# Fitting a minibinder to a histone-like bacterial DNA-binding protein

The target is a histone-like bacterial DNA-binding protein, one of a family that helps compact the chromosome. Its binding site combines helices, a strand surface rich in hydrophobic side chains, and a more polar stretch of strand and loop. The binder has 92 residues and four helices.

Target sequence: MRKPELAAAIAEKTDLTRDQANRVLNAMLEEITSALNRKDSVTLVGFGTFVQRHRGARTGKNPQTGQPVKIRASNTVAFKPGKSLRDAVN

Starting binder: SNALDMFEKIMLAFFQSDKKGGKPSKKERKKNFKLGKDFMKNFFKEIKDQLKKIFKARGEDSDEDEDDLFKISEAEFDEMVAGMQKIAEAQQ

The predicted pose of the binder on its target:
């Protein structure tokens, strides 16, 4: 499903127009990705937290050849459901 | 922020009854669960795709699998969706 289809789904389930839903969707995506790009955590009140881990550049080993390779810096992101969500399912 | 505050309201809308003030039927609850799950899956995919663009522009993920950029286990995802459905039903 593409981003315009997400906006349409929001508009279908809310009182928002398609255009309003698209602006809200873009704002949500931008706030989350911008904060993660700054290496901040993002907390969605009532739902959970986007948690990130940054790994610096290093030298690793090619698993197929065993030869040294450079491993670029990377970021890993996870979403952790919040206490309210966990309590609701228990 | 106001955009993130609205996130909760929008997500819960997928799990609410089509009738205002009405309790969803068992059939409606199953439909709402599927709709909410599909929406959340695609929303997280969009976050992953945008992170991919950001990290690629910075050269940080050229050697890593795209699946390592954003992680949520199947169990955590199912727990999140079930929790949202229960919260939405409790608010009715």
């Amino acid at each position: 499903m593409r981003k315009p289809e997400l906006a349409a789904a929001i508009a279908e389930k809310t009182d928002l127009t398609r255009d309003q839903a698209n602006r809200v969707l873009n704002a949500m995506l931008e706030e989350i990705t911008s904060a993660l790009n700054r290496k901040d955590s993002v907390t969605l009140v009532g739902f959970g937290t986007f948690v990130q881990r940054h790994r610096g550049a290093r030298t690793g080993k090619n698993p197929q050849t065993g030869q040294p390779v450079k491993i670029r810096a990377s970021n890993t992101v996870a979403f952790k459901p919040g206490k309210s969500l966990r309590d609701a399912v228990n | 922020s106001n955009a993130l505050d609205m996130f909760e309201k929008i997500m819960l809308a997928f799990f609410q009854s089509d009738k205002k003030g009405g309790k969803p039927s068992k059939k409606e609850r199953k439909k709402n669960f599927k709709l909410g799950k599909d929406f959340m899956k695609n929303f997280f995919k969009e976050i992953k795709d945008q992170l991919k663009k950001i990290f690629k522009a910075r050269g940080e993920d050229s050697d890593e699998d795209e699946d390592d950029l954003f992680k949520i286990s199947e169990a955590e995802f199912d727990e999140m969706v079930a929790g949202m459905q229960k919260i939405a039903e409790a608010q009715q």

All structures and binding effects here are computational estimates that only experiments could confirm. Each round alters the template, meaning the best design so far, and is judged against it.

## Helices 2 and 3 and the loop between them

Problem 1: What does glutamine in place of Asp63 do in the binder's third helix?

Solution: The change is predicted to impair binding. Neither residue keeps a contact with the target, yet the pose shifts and binder Leu69 loses its backbone hydrogen bond with target Val77. The contacts do not reveal why.

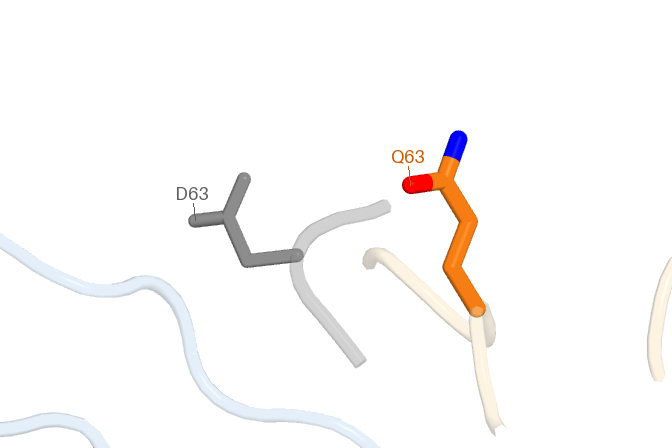
Glutamine (orange) in place of Asp63 (gray), with the old binder overlaid on the new pose and no target residue (blue in close-ups) near enough to draw. The close-ups each come from a single predicted structure, whose polar contacts are dashed; the description keeps to bonds found in a majority of the models.

Problem 2: How does aspartate in place of Glu46 fare in helix 2?

Solution: It is predicted to impair binding severely. Glutamate rests against target Lys3 and Leu29, whereas the variant cannot be placed reliably. Aspartate keeps the charge but is one carbon shorter, so reach may be part of what this position needs.

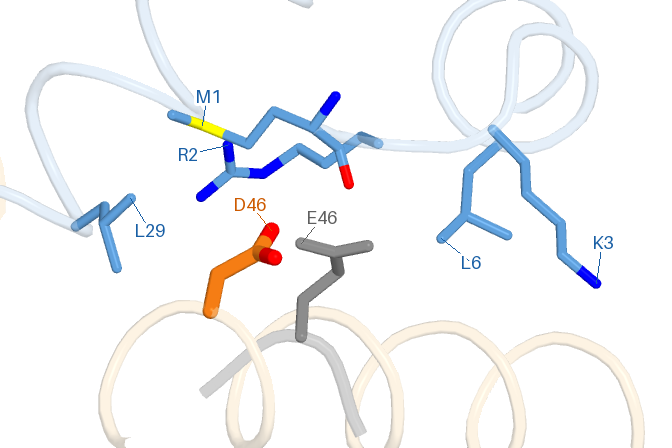
Aspartate in place of Glu46, with target Lys3, Leu6 and Leu29.

Problem 3: What about leucine in place of Phe43, one turn earlier?

Solution: This is predicted to impair binding. The ring lies against target Leu25, Leu29 and Ile32, while leucine meets Met28 and Leu29. The smaller side chain probably fills this hydrophobic space less completely.

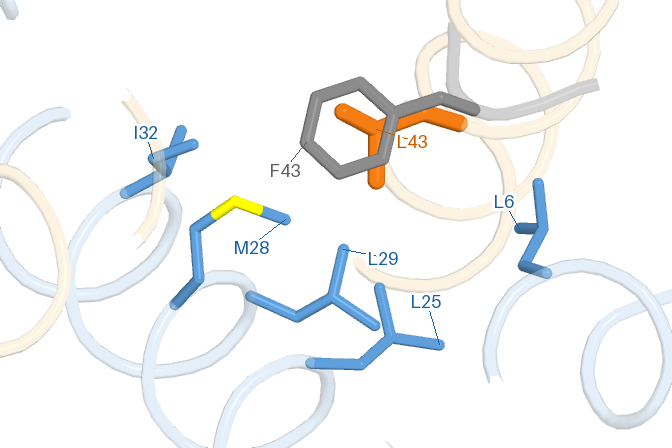
Leucine in place of Phe43, among target Leu25, Met28, Leu29 and Ile32.

Problem 4: What follows from leucine in place of the binder's Arg58, at the end of helix 2?

Solution: Binding is predicted to be greatly impaired. Arginine hydrogen-bonds to target Asn37, despite the nearby positive charge of target Lys39, and the variant has no dependable pose. Leucine's side chain cannot form that bond, which may contribute.

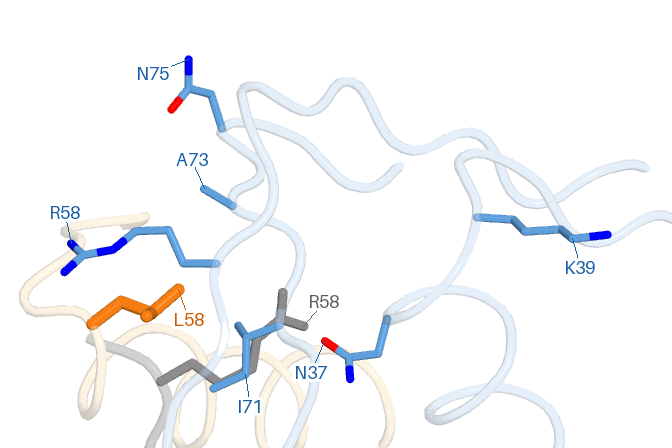
Leucine in place of binder Arg58, with target Asn37, Lys39 and Asn75.

Problem 5: Midway along helix 2, how does methionine in place of Glu46 compare?

Solution: It is predicted to impair binding. Methionine keeps the contacts with target Lys3 and Leu29 and adds Leu6, but brings no negative charge to the lysine's neighbourhood. Together with round 2, this suggests that both length and charge matter.

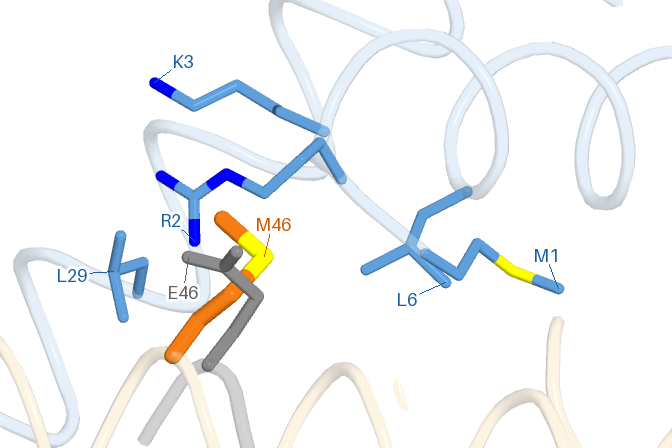
Methionine in place of Glu46, beside target Lys3, Leu6 and Leu29.

Problem 6: What does leucine in place of Asp61 do in the loop after helix 2?

Solution: The change is predicted to improve binding and enters the template. Aspartate only grazes target Ala73, whereas leucine's backbone hydrogen-bonds to target Arg72. Binder Glu60 and Ser62 gain hydrogen bonds with target Asn75 and Ser74, respectively, though some contacts elsewhere disappear. The benefit may come from how the loop settles, since leucine's side chain makes none of these bonds.

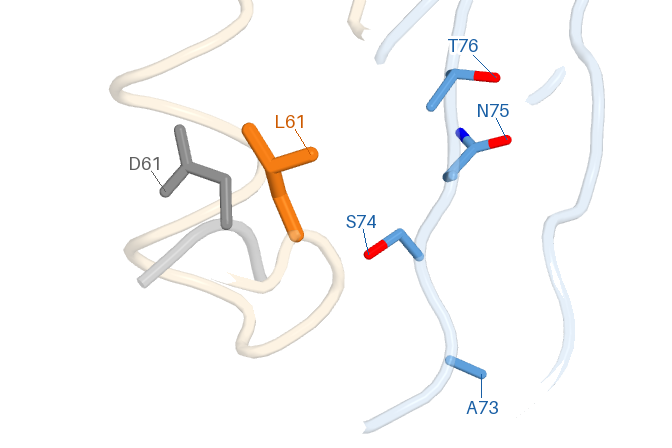
Leucine in place of Asp61, with target Ala73, Ser74, Asn75 and Thr76.

## From helix 3 to helix 4

Problem 7: What happens with proline in place of Glu64 in helix 3, plus arginine in place of Phe70 in the following loop?

Solution: The pair is predicted to impair binding sharply. Glu64 touches target Ile71, and Phe70 nestles against target Phe50, Val77, Ala78 and Phe79. Neither replacement holds a contact. Proline can disrupt a helix and arginine is poorly suited to a hydrophobic patch, so either could be responsible.

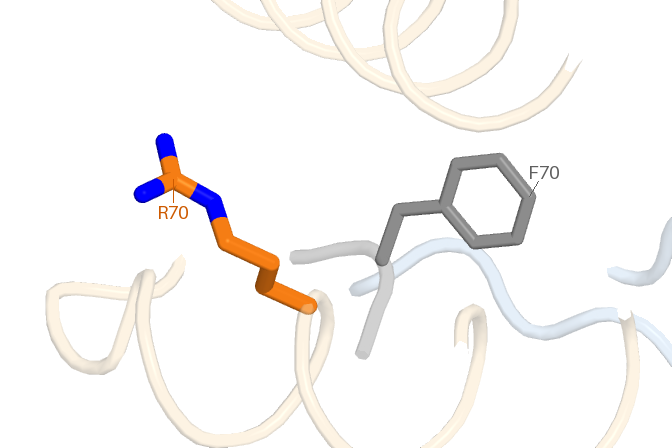
Arginine in place of Phe70, with the old binder overlaid on the new pose and no target residue close enough to show.

Problem 8: How do alanine in place of Val81 and lysine in place of Ala82 fare in helix 4?

Solution: Together they are predicted to improve binding, and both join the template. Before and after, position 81 has no lasting target contact and position 82 just brushes target Val89. Elsewhere, binder Gly59 gains a backbone hydrogen bond to target Arg72, and binder Met80 meets target Pro81. The local contacts do not explain the gain, and neither change can be credited alone.

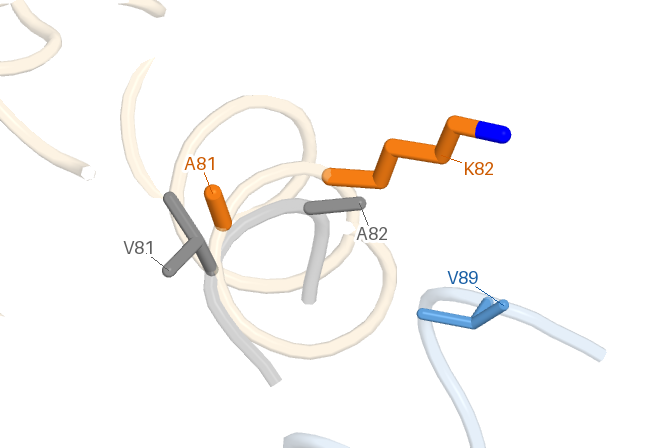
Alanine in place of Val81 and lysine in place of Ala82, with target Val89.

## The contact faces of helices 1, 2 and 4

Problem 9: What comes of tyrosine in place of Ala13 in helix 1, with serine in place of Ile87 in helix 4?

Solution: Predicted binding is about the same, so the template stays. Tyrosine keeps alanine's contact with target Lys13 and adds Thr14, while serine gives up isoleucine's packing against target Leu85 and Ala88. A gain may offset a loss, or both may matter little.

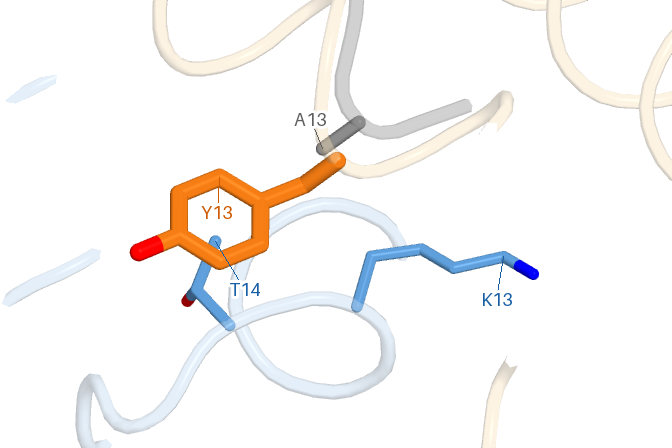
Tyrosine in place of Ala13, beside target Lys13 and Thr14.

Problem 10: What is the effect of leucine in place of Phe14 in helix 1?

Solution: It is predicted to leave binding essentially unchanged and is not kept. Both side chains lie against target Ala9 and Lys13, suggesting that this contact does not require an aromatic ring.

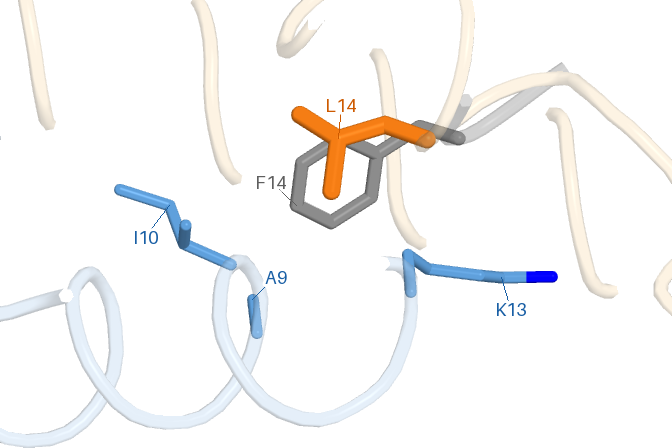
Leucine in place of Phe14, with target Ala9, Ile10 and Lys13.

Problem 11: How does valine in place of Gln50 perform in helix 2?

Solution: Computed binding holds level, and the template keeps glutamine. Either residue leans on target Thr33, so glutamine's amide appears to add little here.

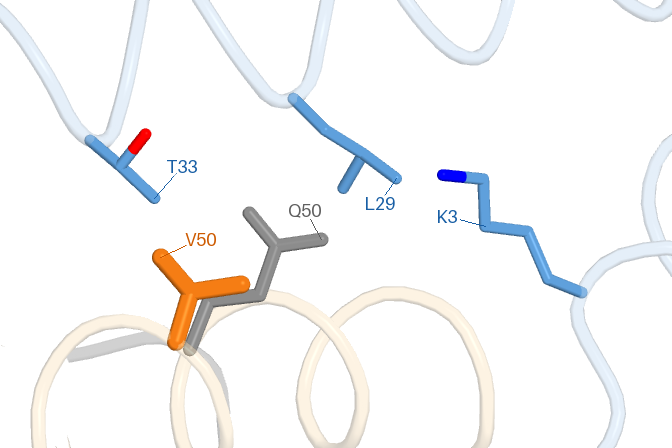
Valine in place of Gln50, with target Lys3, Leu29 and Thr33.

Problem 12: What if leucine in place of Phe14 comes with lysine in place of Glu79 in helix 4?

Solution: The pair is predicted to be neutral for binding and is set aside. Leucine again preserves the contacts with target Ala9 and Lys13. Lysine rests on target Val89, which glutamate only skims, but reversing this charge brings no evident advantage.

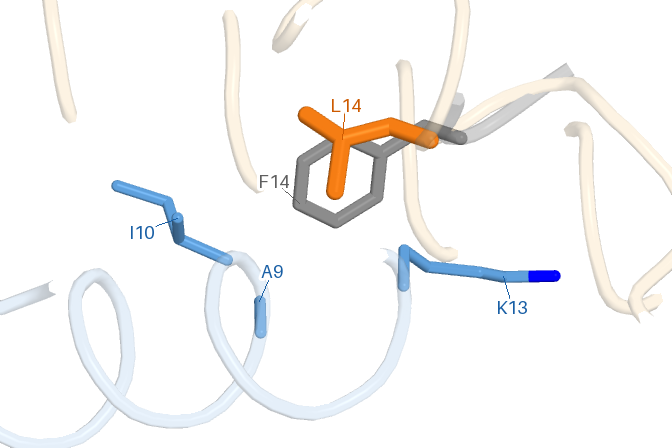
Leucine in place of Phe14, near target Ala9, Ile10 and Lys13.

## Hydrophobic patches and neighbouring loops

Problem 13: What results from valine in place of Phe44 in helix 2, plus tyrosine in place of Gly59 in the next loop?

Solution: These changes are predicted to impair binding. Phe44 contacts target Phe47, Phe50 and Phe79, while valine reaches only Phe47. Tyrosine loses glycine's backbone hydrogen bond to target Arg72 and hardly touches that residue. A depleted aromatic cluster, a less flexible loop or both could be the cause.

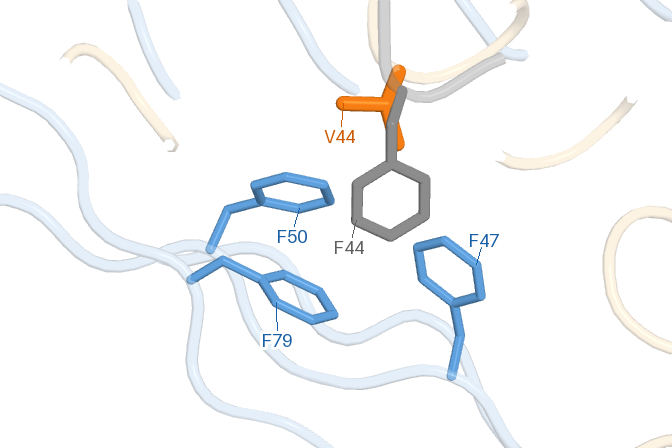
Valine in place of Phe44, facing target Phe47, Phe50 and Phe79.

Problem 14: What about valine in place of Glu60 in that loop, with threonine in place of Ile87 in helix 4?

Solution: Little difference in binding is predicted, and neither is adopted. Glu60's salt bridge to target Lys39 and backbone bond with target Asn75 give way to a glancing contact with Ser74. Threonine loses isoleucine's contacts with target Leu85 and Ala88. New packing elsewhere, including binder Met80 against target Phe47, may compensate.

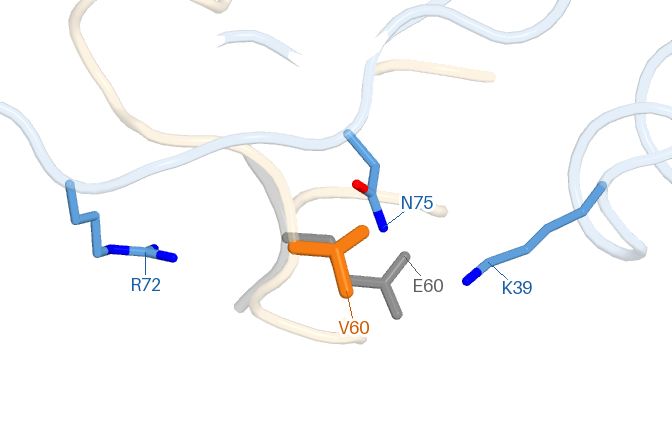
Valine in place of Glu60, with target Lys39, Arg72 and Asn75.

Problem 15: What does tyrosine in place of Ala3 do near the start of helix 1?

Solution: Binding is expected to stay much the same, so alanine remains. Alanine touches target Ala27 and Met28, while tyrosine touches Val24 and Ala27. The larger side chain seems merely to trade one contact for another.

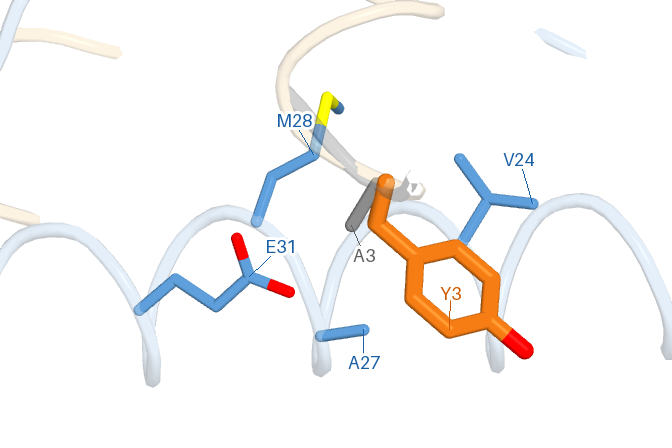
Tyrosine in place of Ala3, with target Val24, Ala27, Met28 and Glu31.

Problem 16: How does leucine in place of Phe70 fare in the loop after helix 3?

Solution: It is predicted to improve binding and is carried forward. Leucine retains the packing against target Phe50 and Ala78 and the backbone hydrogen bond with Val77, though it no longer packs against that valine. Binder Asp65 also gains a contact with target Arg55. A smaller, still hydrophobic side chain may fit this strand surface more comfortably.

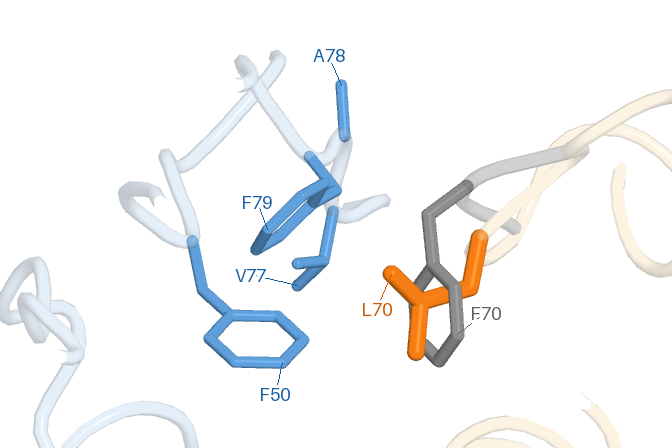
Leucine in place of Phe70, with target Phe50, Val77, Ala78 and Phe79.

Problem 17: Next door, what is the effect of valine in place of Leu69?

Solution: The prediction is for similar binding, and leucine stays. Leucine contacts target Thr76 and Val77, valine only Thr76. The lost contact may be minor, or balanced by a new hydrogen bond from binder Glu60 to target Asn75.

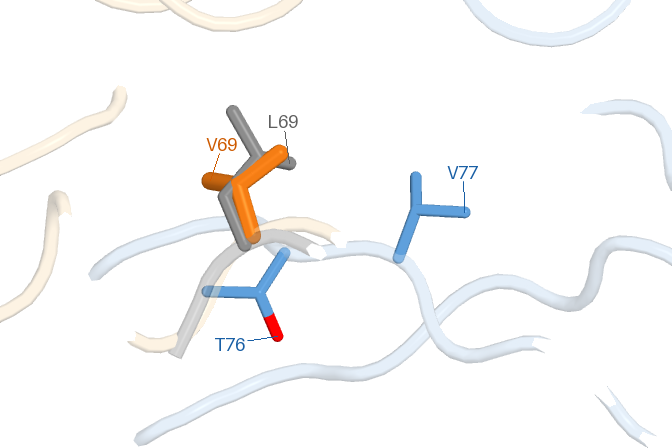
Valine in place of Leu69, beside target Thr76 and Val77.

## Around the target's amino-terminal helix

Problem 18: What happens with aspartate in place of Asn42 in the binder's second helix?

Solution: Modelled binding is effectively unchanged, and the template keeps asparagine. Both residues sit against target Met1 and Leu6, but aspartate loses the hydrogen bond to Met1's backbone. That bond seems dispensable in this setting.

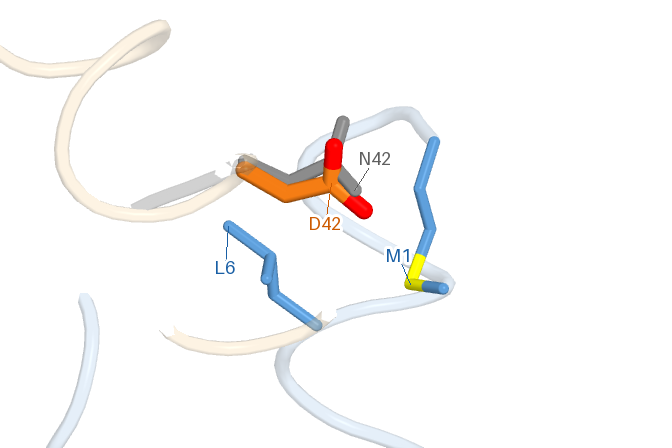
Aspartate in place of Asn42, with target Met1 and Leu6.

Problem 19: How do valine in place of Phe14 in helix 1 and threonine in place of Leu61 in the loop after helix 2 fare together?

Solution: They are predicted to impair binding. Valine keeps the contact with target Lys13 but loses Ala9. Threonine grazes target Ser74 and Asn75, where leucine also brushes Arg72 and Thr76, and binder Glu60 loses its backbone bond with target Asn75. Shorter reach at position 14 or a rearranged loop could be responsible.

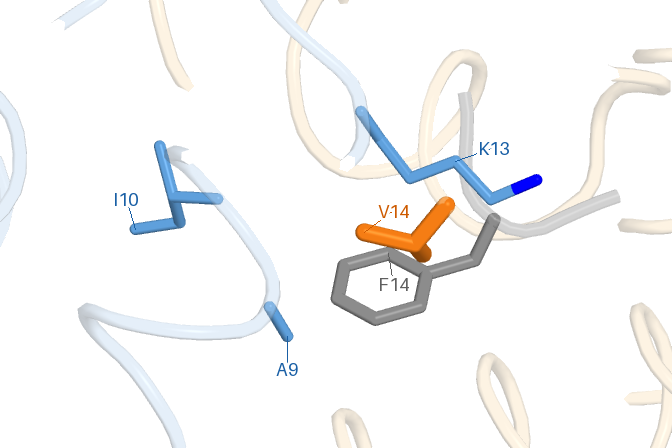
Valine in place of Phe14, with target Ala9, Ile10 and Lys13.

## The whole interface

The best design is the template from round 16, with leucine in place of both Asp61 and Phe70, alanine in place of Val81 and lysine in place of Ala82. Together these are predicted to improve binding greatly over the start.

Final binder: SNALDMFEKIMLAFFQSDKKGGKPSKKERKKNFKLGKDFMKNFFKEIKDQLKKIFKARGELSDEDEDDLLKISEAEFDEMAKGMQKIAEAQQ

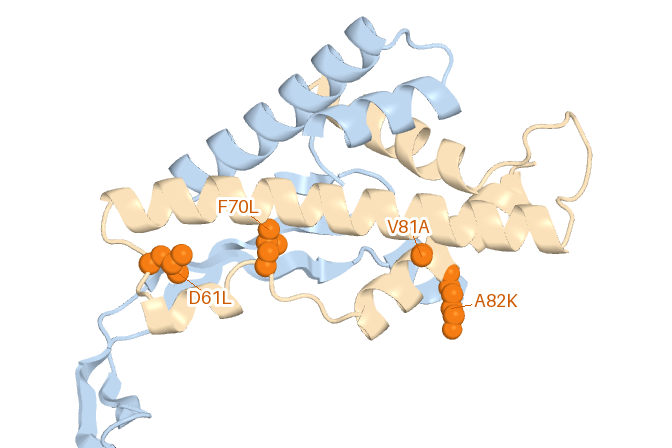
The final complex, with the target pale blue, the binder pale orange and side chains that differ from the start as orange spheres.

The predictions favor a hydrophobic core on the binder's second helix, with Phe43 against target Leu25, Met28, Leu29 and Ile32. Binder Phe44 probably belongs among the target's phenylalanines too, although it changes only as part of a pair. At binder position 46, glutamate offers both reach and a negative charge beside target Lys3. Arginine is preferred to leucine at binder position 58, even though it is not among the final design's contacts.

Along the target's strands, the predictions favor leucine at binder positions 61 and 70, in loops that form backbone hydrogen bonds with the target. Binder Ala81 and Lys82 are favored as a pair, for unclear reasons. Binder positions 3, 42, 50 and 69 tolerate the alternatives tried, and position 14 accepts leucine.

The same predictions argue against shrinking the binder's central aromatic residues, shortening or neutralizing Glu46, putting glutamine at position 63, or combining proline at position 64 with a charged side chain at position 70.